# Review of an antibody Fv against an ACT domain-containing protein

Target, ACT domain-containing protein (possibly one domain of the full protein): MTPLPEAAITVSAVRPLDTLLRVAEEARLRRHVRVLTMSLQAMPTTGGSEIELHVQGGHRDVELLCARLRRLVDVRTVMAVPR

Starting antibody, heavy then light variable domain, each numbered sequentially from its own first residue: VH: QVQLVQSGAEVKKPGSSVKVSCKASGGISGPSIFSWVRQAPGQGLEWMGWILIIYGTTNYAQKFQGRVIITADESSNTAYMELNSLKSEDTAVYYCAKYEFLPDPSDPNITHLLLAIWGQGTMVTVSS VL: DIVLTQTPLSLPVSLGDQASISCRSSQSLLLDPGDDDLHWYLQKPGQSPKLLIYKASNRLSGVPDRFSGSGSGTDFTLKISRVEAEDLGVYFCSQDSLLGGLTFGAGTKLELK

Predicted starting complex, target first:
């Protein structure tokens, strides 16, 4: 049995603490995506903040989550890459 | 405006390798992610892989896994694609292309990452 | 793996004709209502591919309004209301995911009769 793939989701957002809570709520609702870590970090070159999720799930299930995250208030960009 | 300029055409023998360069210039913003796509004469487009320059992260198409090496030099904004063990069926135009953020029409504050900027292509001919 | 099937592979037209190109996906590309991961490129003779339409129906800036994209899920269509000489070339549909990779249809050659 092959383990499910892992991905890194990077969410660029305004009001990063409020947005982190909304991202966590949306991720909790996705039954086929397991969140391994979730963090908020400053981007030194731009002065902005990013929310990073390390997740385990099939590529389509991760993409479905990303599409929902893009619609959250204060979310600007969502990018997912394999880990 | 971002522009991608690729290295010139090459003629190679079977069994050899080729390394094509792609230099990005102009106002580069957002994550620098480059895909390589090839097109054999009279054929369609075939994705080979991408690189995210800042971390050196790559993702290769299964068909090319083990034969393609995609690298980058962040200081010169240049991506490279090396294809090894060349065969005559590797004769193709090789394109580099860069992802850009484009707006969502229902909410212009939301952006999508799409492959929007293409280099001019590099013809690689593999023949005896 | 996602397979994109374009029909027709060759589309002979006269200038001024309406043209219609189909792209069918082996899997649903719908990620959220109004968010289909299906894009269209035009490759004119001797040129690199150029992005024309993204997310099924959104014209890239500078693309004439005679181009329209429609469809959702597995079934997508690109229409050209009145073909002009500059529209001739090969049209590709694509699906693009940094996780799963980039897939192109085989292409539809729009050419003069």
């Amino acid at each position: 049995m092959t383990p499910l793939p892992e991905a890194a989701i990077t969410v660029s957002a305004v009001r990063p603490l409020d947005t982190l809570l909304r991202v966590a709520e949306e991720a909790r609702l996705r039954r086929h995506v397991r969140v391994l870590t979730m963090s908020l970090q400053a981007m030194p070159t731009t002065g902005g903040s990013e929310i990073e999720l390390h997740v385990q799930g099939g590529h389509r299930d991760v993409e479905l989550l990303c599409a929902r995250l893009r619609r959250l208030v204060d979310v600007r960009t969502v990018m997912a890459v394999p880990r | 405006q971002v522009q991608l300029v690729q290295s010139g055409a090459e003629v190679k023998k079977p069994g050899s390798s080729v390394k094509v360069s792609c230099k990005a210039s102009g106002g580069i913003s957002g994550p620098s992610i480059f895909s390589w796509v090839r097109q054999a004469p009279g054929q369609g487009l075939e994705w080979m892989g991408w690189i995210l320059i800042i971390y050196g992260t790559t993702n290769y198409a299964q068909k090319f896994q083990g034969r393609v090496i995609i690298t980058a030099d962040e200081s010169s904004n240049t991506a490279y694609m090396e294809l090894n063990s060349l065969k005559s069926e590797d004769t193709a135009v090789y394109y580099c292309a860069k992802y850009e953020f484009l707006p969502d029409p229902s909410d212009p504050n939301i952006t999508h990452l799409l492959l929007a900027i293409w280099g001019q292509g590099t013809m690689v001919t593999v023949s005896s | 793996d996602i397979v994109l099937t374009q029909t027709p592979l060759s589309l002979p037209v006269s200038l001024g004709d309406q043209a219609s190109i189909s792209c069918r996906s082996s899997q649903s590309l719908l990620l959220d209502p109004g968010d289909d991961d299906l894009h269209w490129y035009l490759q004119k003779p001797g040129q690199s591919p150029k992005l024309l339409i993204y997310k099924a129906s959104n014209r890239l800036s500078g693309v004439p309004d005679r181009f329209s994209g429609s469809g959702s899920g597995t079934d997508f269509t690109l229409k050209i209301s009145r073909v002009e000489a500059e529209d001739l070339g090969v049209y590709f549909c694509s699906q693009d995911s940094l996780l799963g990779g980039l897939t192109f249809g085989a292409g539809t050659k729009l050419e003069l009769k």

Every structure and every binding outcome described here was computed, and none of it was measured.

## The far end of CDR-H3

Round 1 tested heavy A116D, a mutation late in CDR-H3. With it in place, the binder was predicted to outperform the starting design, so it became the running best. Neither the original alanine nor the new aspartate held a steady contact with the target. The contacts therefore don't explain the gain. An effect within the antibody is possible, but nothing in the model shows one.

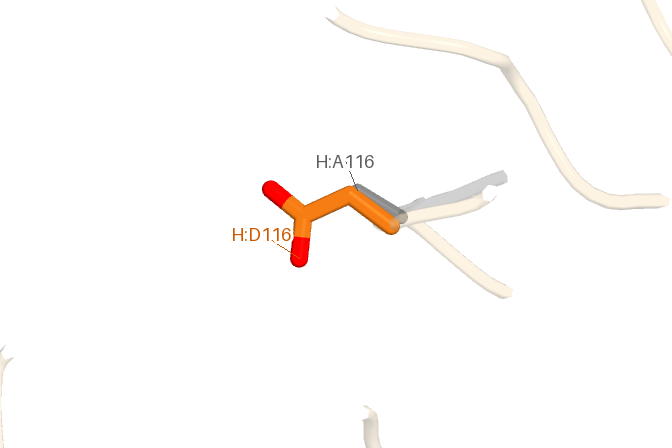
Heavy A116D, with the old side chain in gray and the new one in orange; no target residue (these would be blue) lies close enough to be drawn. Dashes in these pictures mark polar contacts in a single prediction; only those that persist from model to model count as bonds in the text.

## CDR-L1 and CDR-L3 of the light chain

Round 2 paired light L30D in CDR-L1 with light L99F in CDR-L3. A quick pass on the pair suggested that it hurt predicted binding badly, and the running best stayed as it was. Leu30 had offered its backbone to Arg60 of the target through a hydrogen bond. Leu99 had been buried among His59, Val62, Ala80, Val81 and Pro82, with a backbone hydrogen bond to His59 as well. The model did not settle on a trustworthy placement for the double mutant, so no new contacts can be read. The larger phenylalanine may have fitted that greasy pocket poorly, but the pair alone cannot say which mutation did the damage.

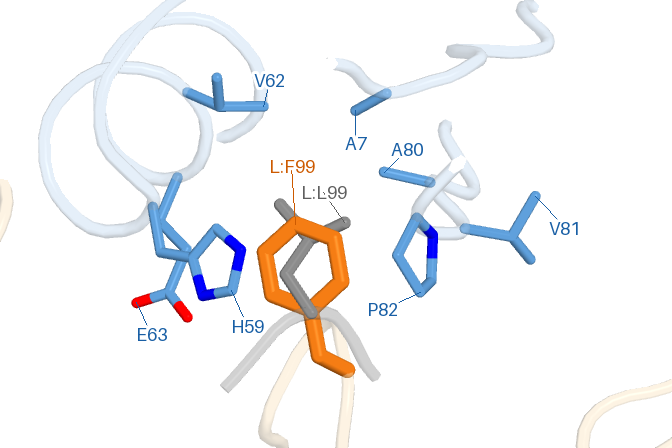
Light L99F, one of the two mutations in this round, beside target residues Ala7, His59, Val62, Glu63, Ala80, Val81 and Pro82.

Round 3 combined three light-chain mutations: L29R and D35K in CDR-L1, and L99R in CDR-L3. The triple variant's predicted binding was far weaker than that of the running best, which was retained. The antibody was also modelled in a different place on the target. Arg99 now lay against Ala42, Lys35 only brushed Arg15, and Arg29 held nothing steadily. Before, Leu29 had lightly touched Arg60, Asp35 had sat near Ala67, Arg70 and Arg71, and Leu99 had filled its nonpolar pocket. A likely reason is charge: the mutations put positive side chains where the target is already rich in arginine, and one of them replaced a buried leucine. Their separate shares are unknown.

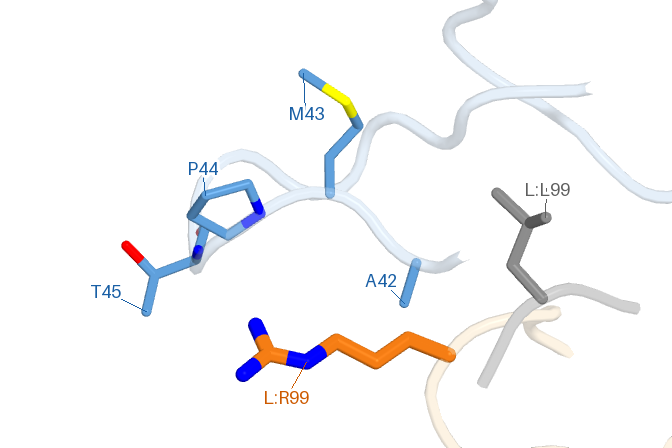
Light L99R, with the old binder laid onto the new pose, near target residues Ala42, Met43, Pro44 and Thr45.

## CDR-H1 beside Met79

Round 4 tested heavy I33L alone. This variant's binding was predicted to be weaker than that of the running best, so it was not carried forward. Isoleucine and leucine are both nonpolar and of similar size, and each made only light contact with Met79 of the target. The listed contacts don't account for the drop.

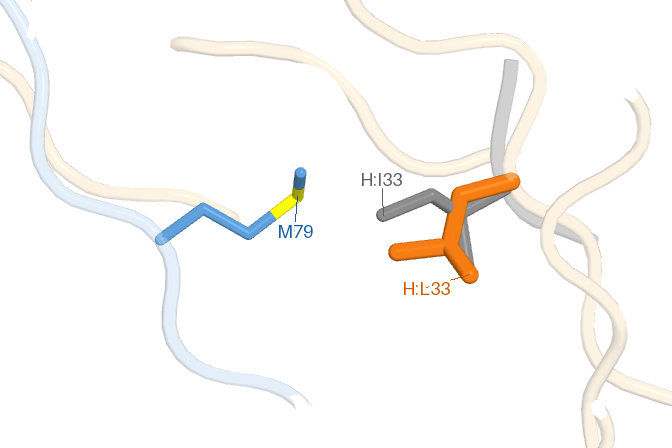
Heavy I33L in CDR-H1, next to target residue Met79.

## The light chain along the arginine-rich helix

Round 5 tested light G34Q, in CDR-L1. With it in place, the binder was predicted to underperform the running best by a wide margin, and the mutation was dropped. Gly34 had grazed Arg71, while Gln34 held no steady contact. Neighboring interactions went too: the backbone hydrogen bond from Pro33 to Arg71, the one from Leu99 to His59, and the approach of Lys55 to Arg70. Glycine has no side chain, so a plausible reading is that the loop had no room for a long one here.

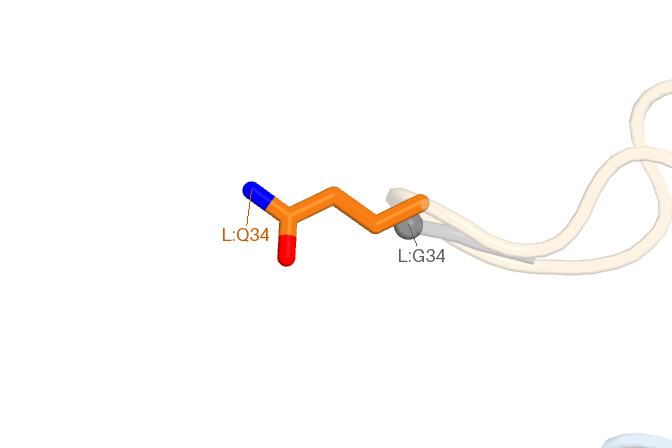
Light G34Q in CDR-L1; no target residue is close enough to be drawn.

Round 6 joined heavy H112Q in CDR-H3 with light S97R in CDR-L3. A quick pass on the two indicated a large loss in predicted binding, so the running best stood. His112 had lightly touched Arg70, and Ser97 had hydrogen-bonded to Glu63. The new model was too uncertain to show what replaced them. Arginine's positive charge should in principle suit Glu63, so opposite charge was evidently not enough to rescue the pair; its much greater bulk than serine may have counted against it.

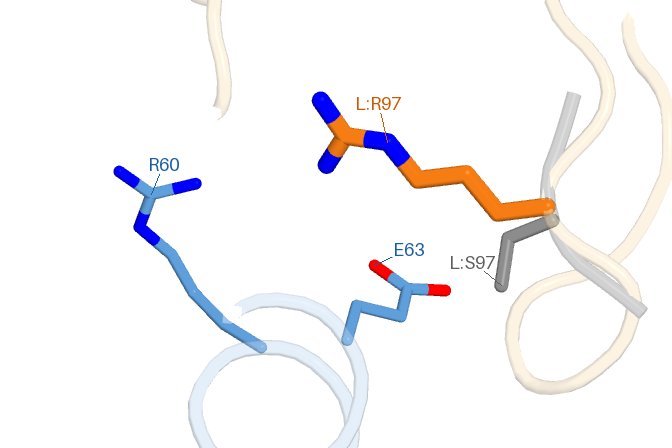
Light S97R, shown without its heavy-chain partner mutation, near target residues Arg60 and Glu63.

Round 7 set heavy T57S in CDR-H2 alongside light L29F in CDR-L1. The double variant was assessed as far weaker than the running best in predicted binding, and neither mutation was kept. Both original residues were minor players: Thr57 touched Pro82 lightly, and Leu29 did the same with Arg60. No dependable pose emerged, so the contacts leave the size of the loss unexplained. Phenylalanine is the more drastic of the two changes, but that is no proof that it was responsible.

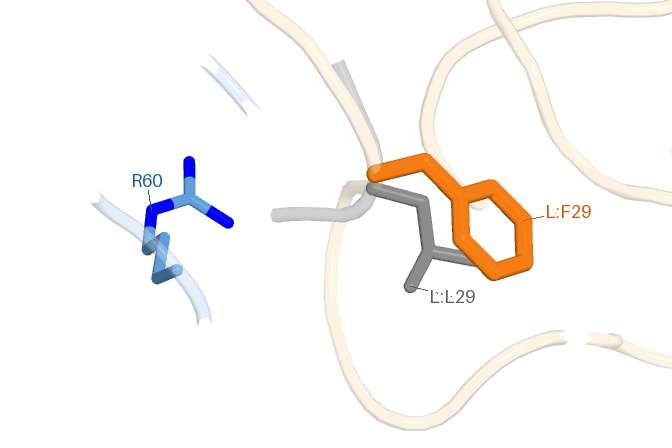
Light L29F, one of the two mutations in this round, next to target residue Arg60.

Round 8 brought together heavy P31G in CDR-H1 and light L30I + D32N in CDR-L1. With all three in place, the binder was predicted to fall far short of the running best, which was left unchanged. Pro31 had rested on Met79, Leu30 had given Arg60 its backbone hydrogen bond, and Asp32 had formed salt bridges with Arg68 and Arg71. The modelled complex was again unreliable. Asparagine is close to aspartate in size but carries no charge, so losing those salt bridges probably contributed, though the other two mutations cannot be cleared.

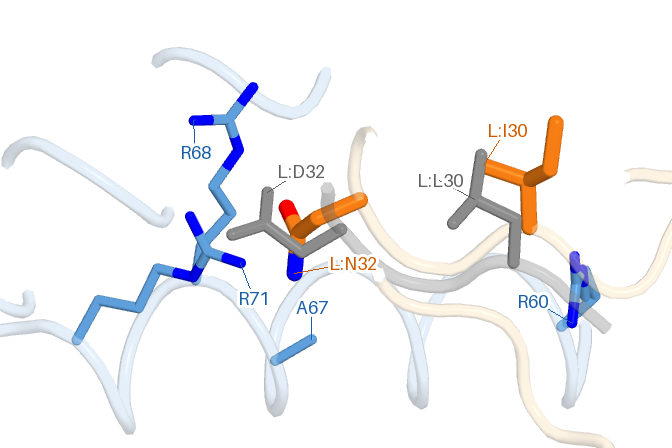
Light D32N and L30I in CDR-L1, near target residues Arg60, Ala67, Arg68 and Arg71.

## CDR-H3 between Arg70 and Arg76

Round 9 paired heavy T111I in CDR-H3 with light G34S in CDR-L1. A quick pass on this pair pointed to much poorer predicted binding, and the running best held. Thr111 had used its side chain to hydrogen-bond with the backbone of Arg76. Ile111 instead lay against Arg76 and Thr77, since its hydrocarbon side chain cannot make such a bond. Ser34 touched Arg71 about as lightly as glycine had. The lost hydrogen bond is a reasonable suspect, but position 34 had also tolerated glutamine poorly, so the blame remains shared.

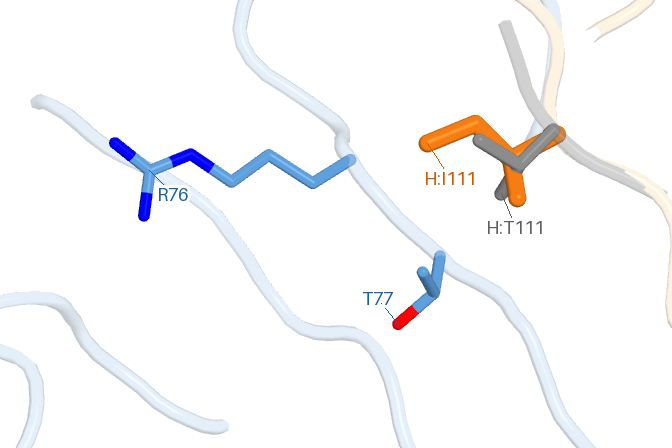
Heavy T111I in CDR-H3, near target residues Arg76 and Thr77.

Round 10 combined heavy I33L in CDR-H1 with heavy N109S + H112Y in CDR-H3. This triple variant's predicted binding was stronger than that of the running best, and it took over that role. Leu33 still only brushed Met79, and Ser109 kept the faint contact with Val75 and Arg76 that Asn109 had made. The visible change was at 112, where tyrosine packed against Arg70 while histidine had scarcely reached it. Light Asp35 also gained a salt bridge with Arg70. Tyrosine's large aromatic ring probably suits the arginine side chain. Because I33L alone had looked unfavorable in round 4, the gain more likely came from the CDR-H3 changes, but N109S and H112Y were not separated.

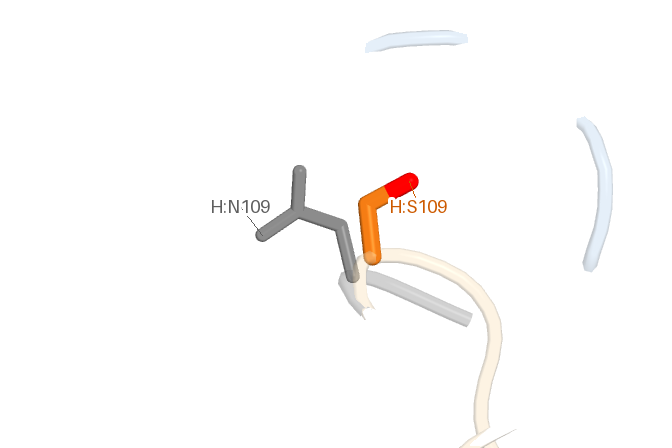
Heavy N109S, one of the three mutations in this round; no target residue is close enough to be drawn.

Round 11 tested heavy L114I, also in CDR-H3. With it in place, the binder was predicted to match the running best, which was kept. Neither leucine nor isoleucine held a steady target contact here. A swap between two similar nonpolar side chains away from the target fits a neutral result.

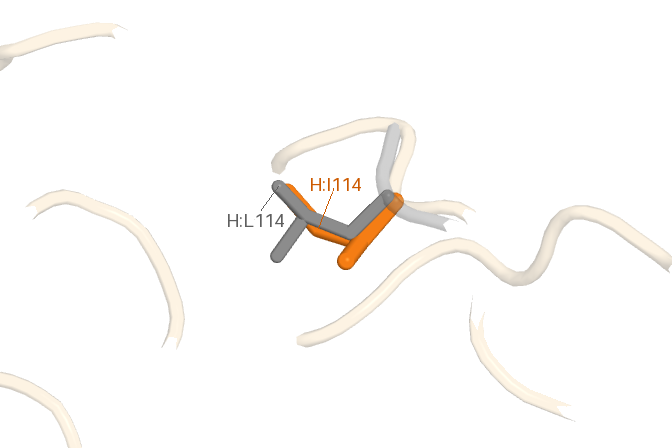
Heavy L114I in CDR-H3; no target residue is close enough to be drawn.

## The light chain at His59 and Arg60

Round 12 tested light S28T, in CDR-L1. A quick pass suggested that it was neutral for predicted binding, so the running best did not change. Ser28 had made a backbone hydrogen bond to Arg60, whereas Thr28 made only slight contact with it. Serine and threonine are both small and polar, and the model implies that this one hydrogen bond was not decisive.

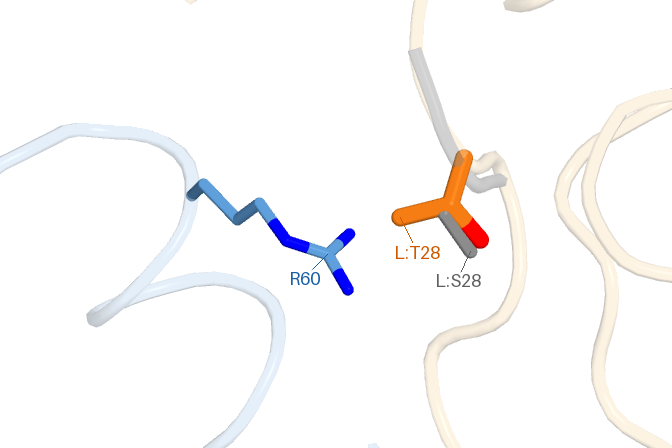
Light S28T in CDR-L1, next to target residue Arg60.

Round 13 returned to light L99F, this time alone. The variant was predicted to bind less well than the running best, and it was set aside. Phe99 actually touched more of the target, adding Ala7 and Glu63 to the leucine's surroundings, and heavy Phe101 gained packing on Val78. In exchange, the backbone hydrogen bonds from Leu99 to His59 and from Ser28 to Arg60 disappeared, as did the packing of light Leu98 on Met79. The bulkier aromatic ring probably displaced good neighboring contacts, so a longer contact list did not mean a better fit.

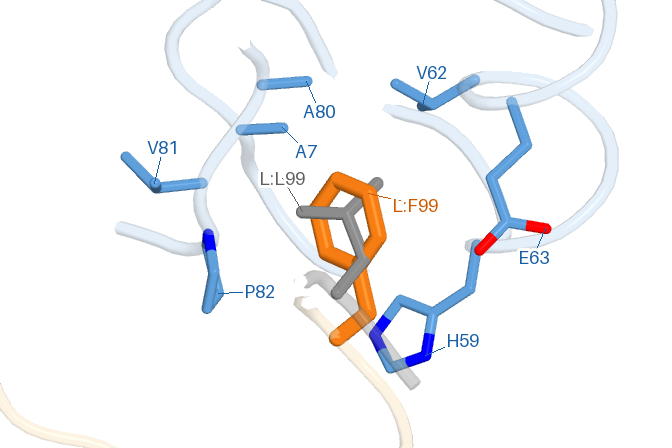
Light L99F as a single mutation, near target residues Ala7, His59, Val62, Glu63, Ala80, Val81 and Pro82.

## Both chains around Met79, Arg76 and Glu63

Round 14 grouped heavy L52V in CDR-H2, heavy T111S in CDR-H3 and light L30I in CDR-L1. With these in place, the binder was predicted to perform far worse than the running best, and none was carried forward. Leu52 had packed on Met79, Thr111 had held the backbone of Arg76, and Leu30 had bonded to Arg60 through its own backbone. The pose was too doubtful to show which of these survived. Valine is smaller than leucine and may have covered Met79 less well; serine keeps the hydroxyl group, so T111S is harder to fault on chemistry alone.

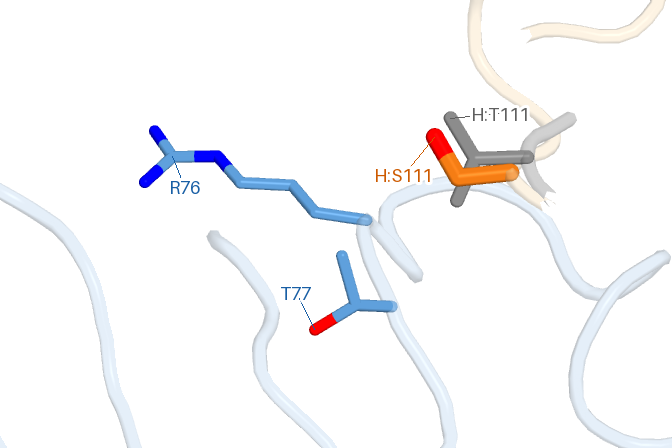
Heavy T111S, one of the three mutations in this round, near target residues Arg76 and Thr77.

Round 15 joined heavy L114I in CDR-H3 with light D37N in CDR-L1. A quick pass on the pair indicated that it helped predicted binding, and it became the new running best. Neither position held a steady target contact before or after, and heavy Pro31 even lost its packing on Met79. L114I had been neutral by itself on the same background, which points to D37N. In the starting design, Asp37 had lain near the target's Glu63, so removing a negative charge from that neighborhood may have eased repulsion.

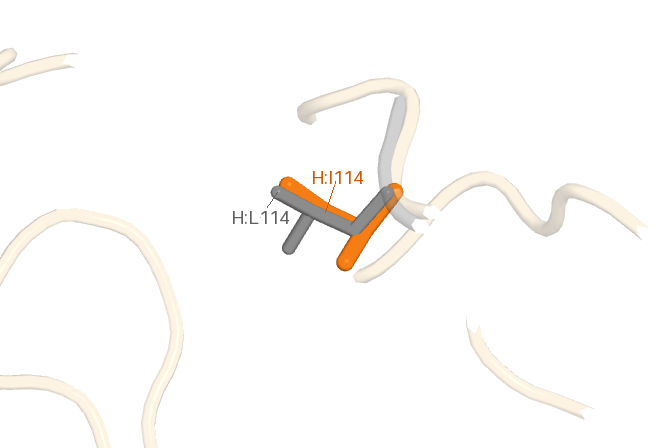
Heavy L114I, shown without its light-chain partner mutation; no target residue is close enough to be drawn.

The round 15 design was the overall best, with predicted binding far stronger than the starting antibody's. It carries heavy I33L + N109S + H112Y + L114I + A116D and light D37N.

Final antibody, heavy then light variable domain: VH: QVQLVQSGAEVKKPGSSVKVSCKASGGISGPSLFSWVRQAPGQGLEWMGWILIIYGTTNYAQKFQGRVIITADESSNTAYMELNSLKSEDTAVYYCAKYEFLPDPSDPSITYLILDIWGQGTMVTVSS VL: DIVLTQTPLSLPVSLGDQASISCRSSQSLLLDPGDDNLHWYLQKPGQSPKLLIYKASNRLSGVPDRFSGSGSGTDFTLKISRVEAEDLGVYFCSQDSLLGGLTFGAGTKLELK

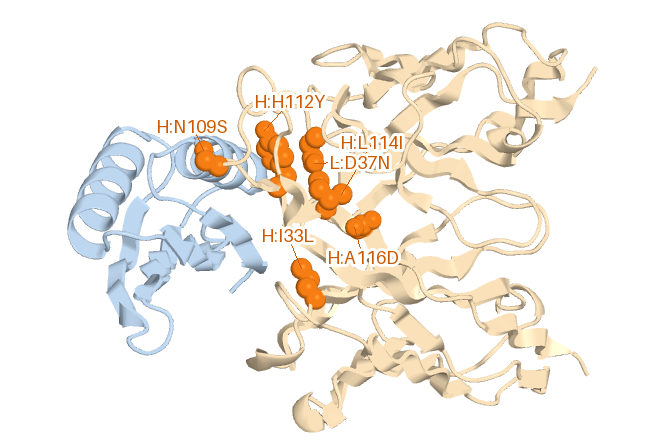
The whole final complex, with the target in pale blue, the binder in pale orange and the side chains that differ from the start as orange spheres.

## What this target wants from a binder

The predictions favor a nonpolar core ringed by well-placed polar and acidic groups. In the final model, heavy Trp50 covers Val81 and Pro82, while heavy Leu52, heavy Leu113 and light Leu98 gather on Met79. Light Leu99 fills the pocket around His59, Val62, Ala80, Val81 and Pro82. Leucine is the side chain to keep there: phenylalanine alone was predicted to be worse, and arginine failed as part of a triple mutant.

The target's arginines favor acidic or aromatic partners. Light Asp32 and Asp35 form salt bridges with Arg68, Arg70 and Arg71, and the variants that neutralized Asp32 or reversed the charge of Asp35 did badly, though always alongside other mutations. Heavy Tyr112 packs on Arg70 and looks worth keeping, with its credit still shared with N109S. Near Glu63, the predictions favor avoiding extra negative charge, as D37N suggests, and keeping the small, polar Ser97.

Heavy Thr111 is best left able to hydrogen-bond with the backbone of Arg76, although both replacements were tested only in combination. Light Gly34 should stay glycine: glutamine alone was predicted to be very harmful, and serine appeared only in a failing pair. Light Leu30 bonds through its backbone, yet every variant that changed its side chain fared badly in company, so it is safer left alone. Light Ser28 and heavy Leu114 look more forgiving. Heavy A116D is favored too, for reasons the contacts do not reveal.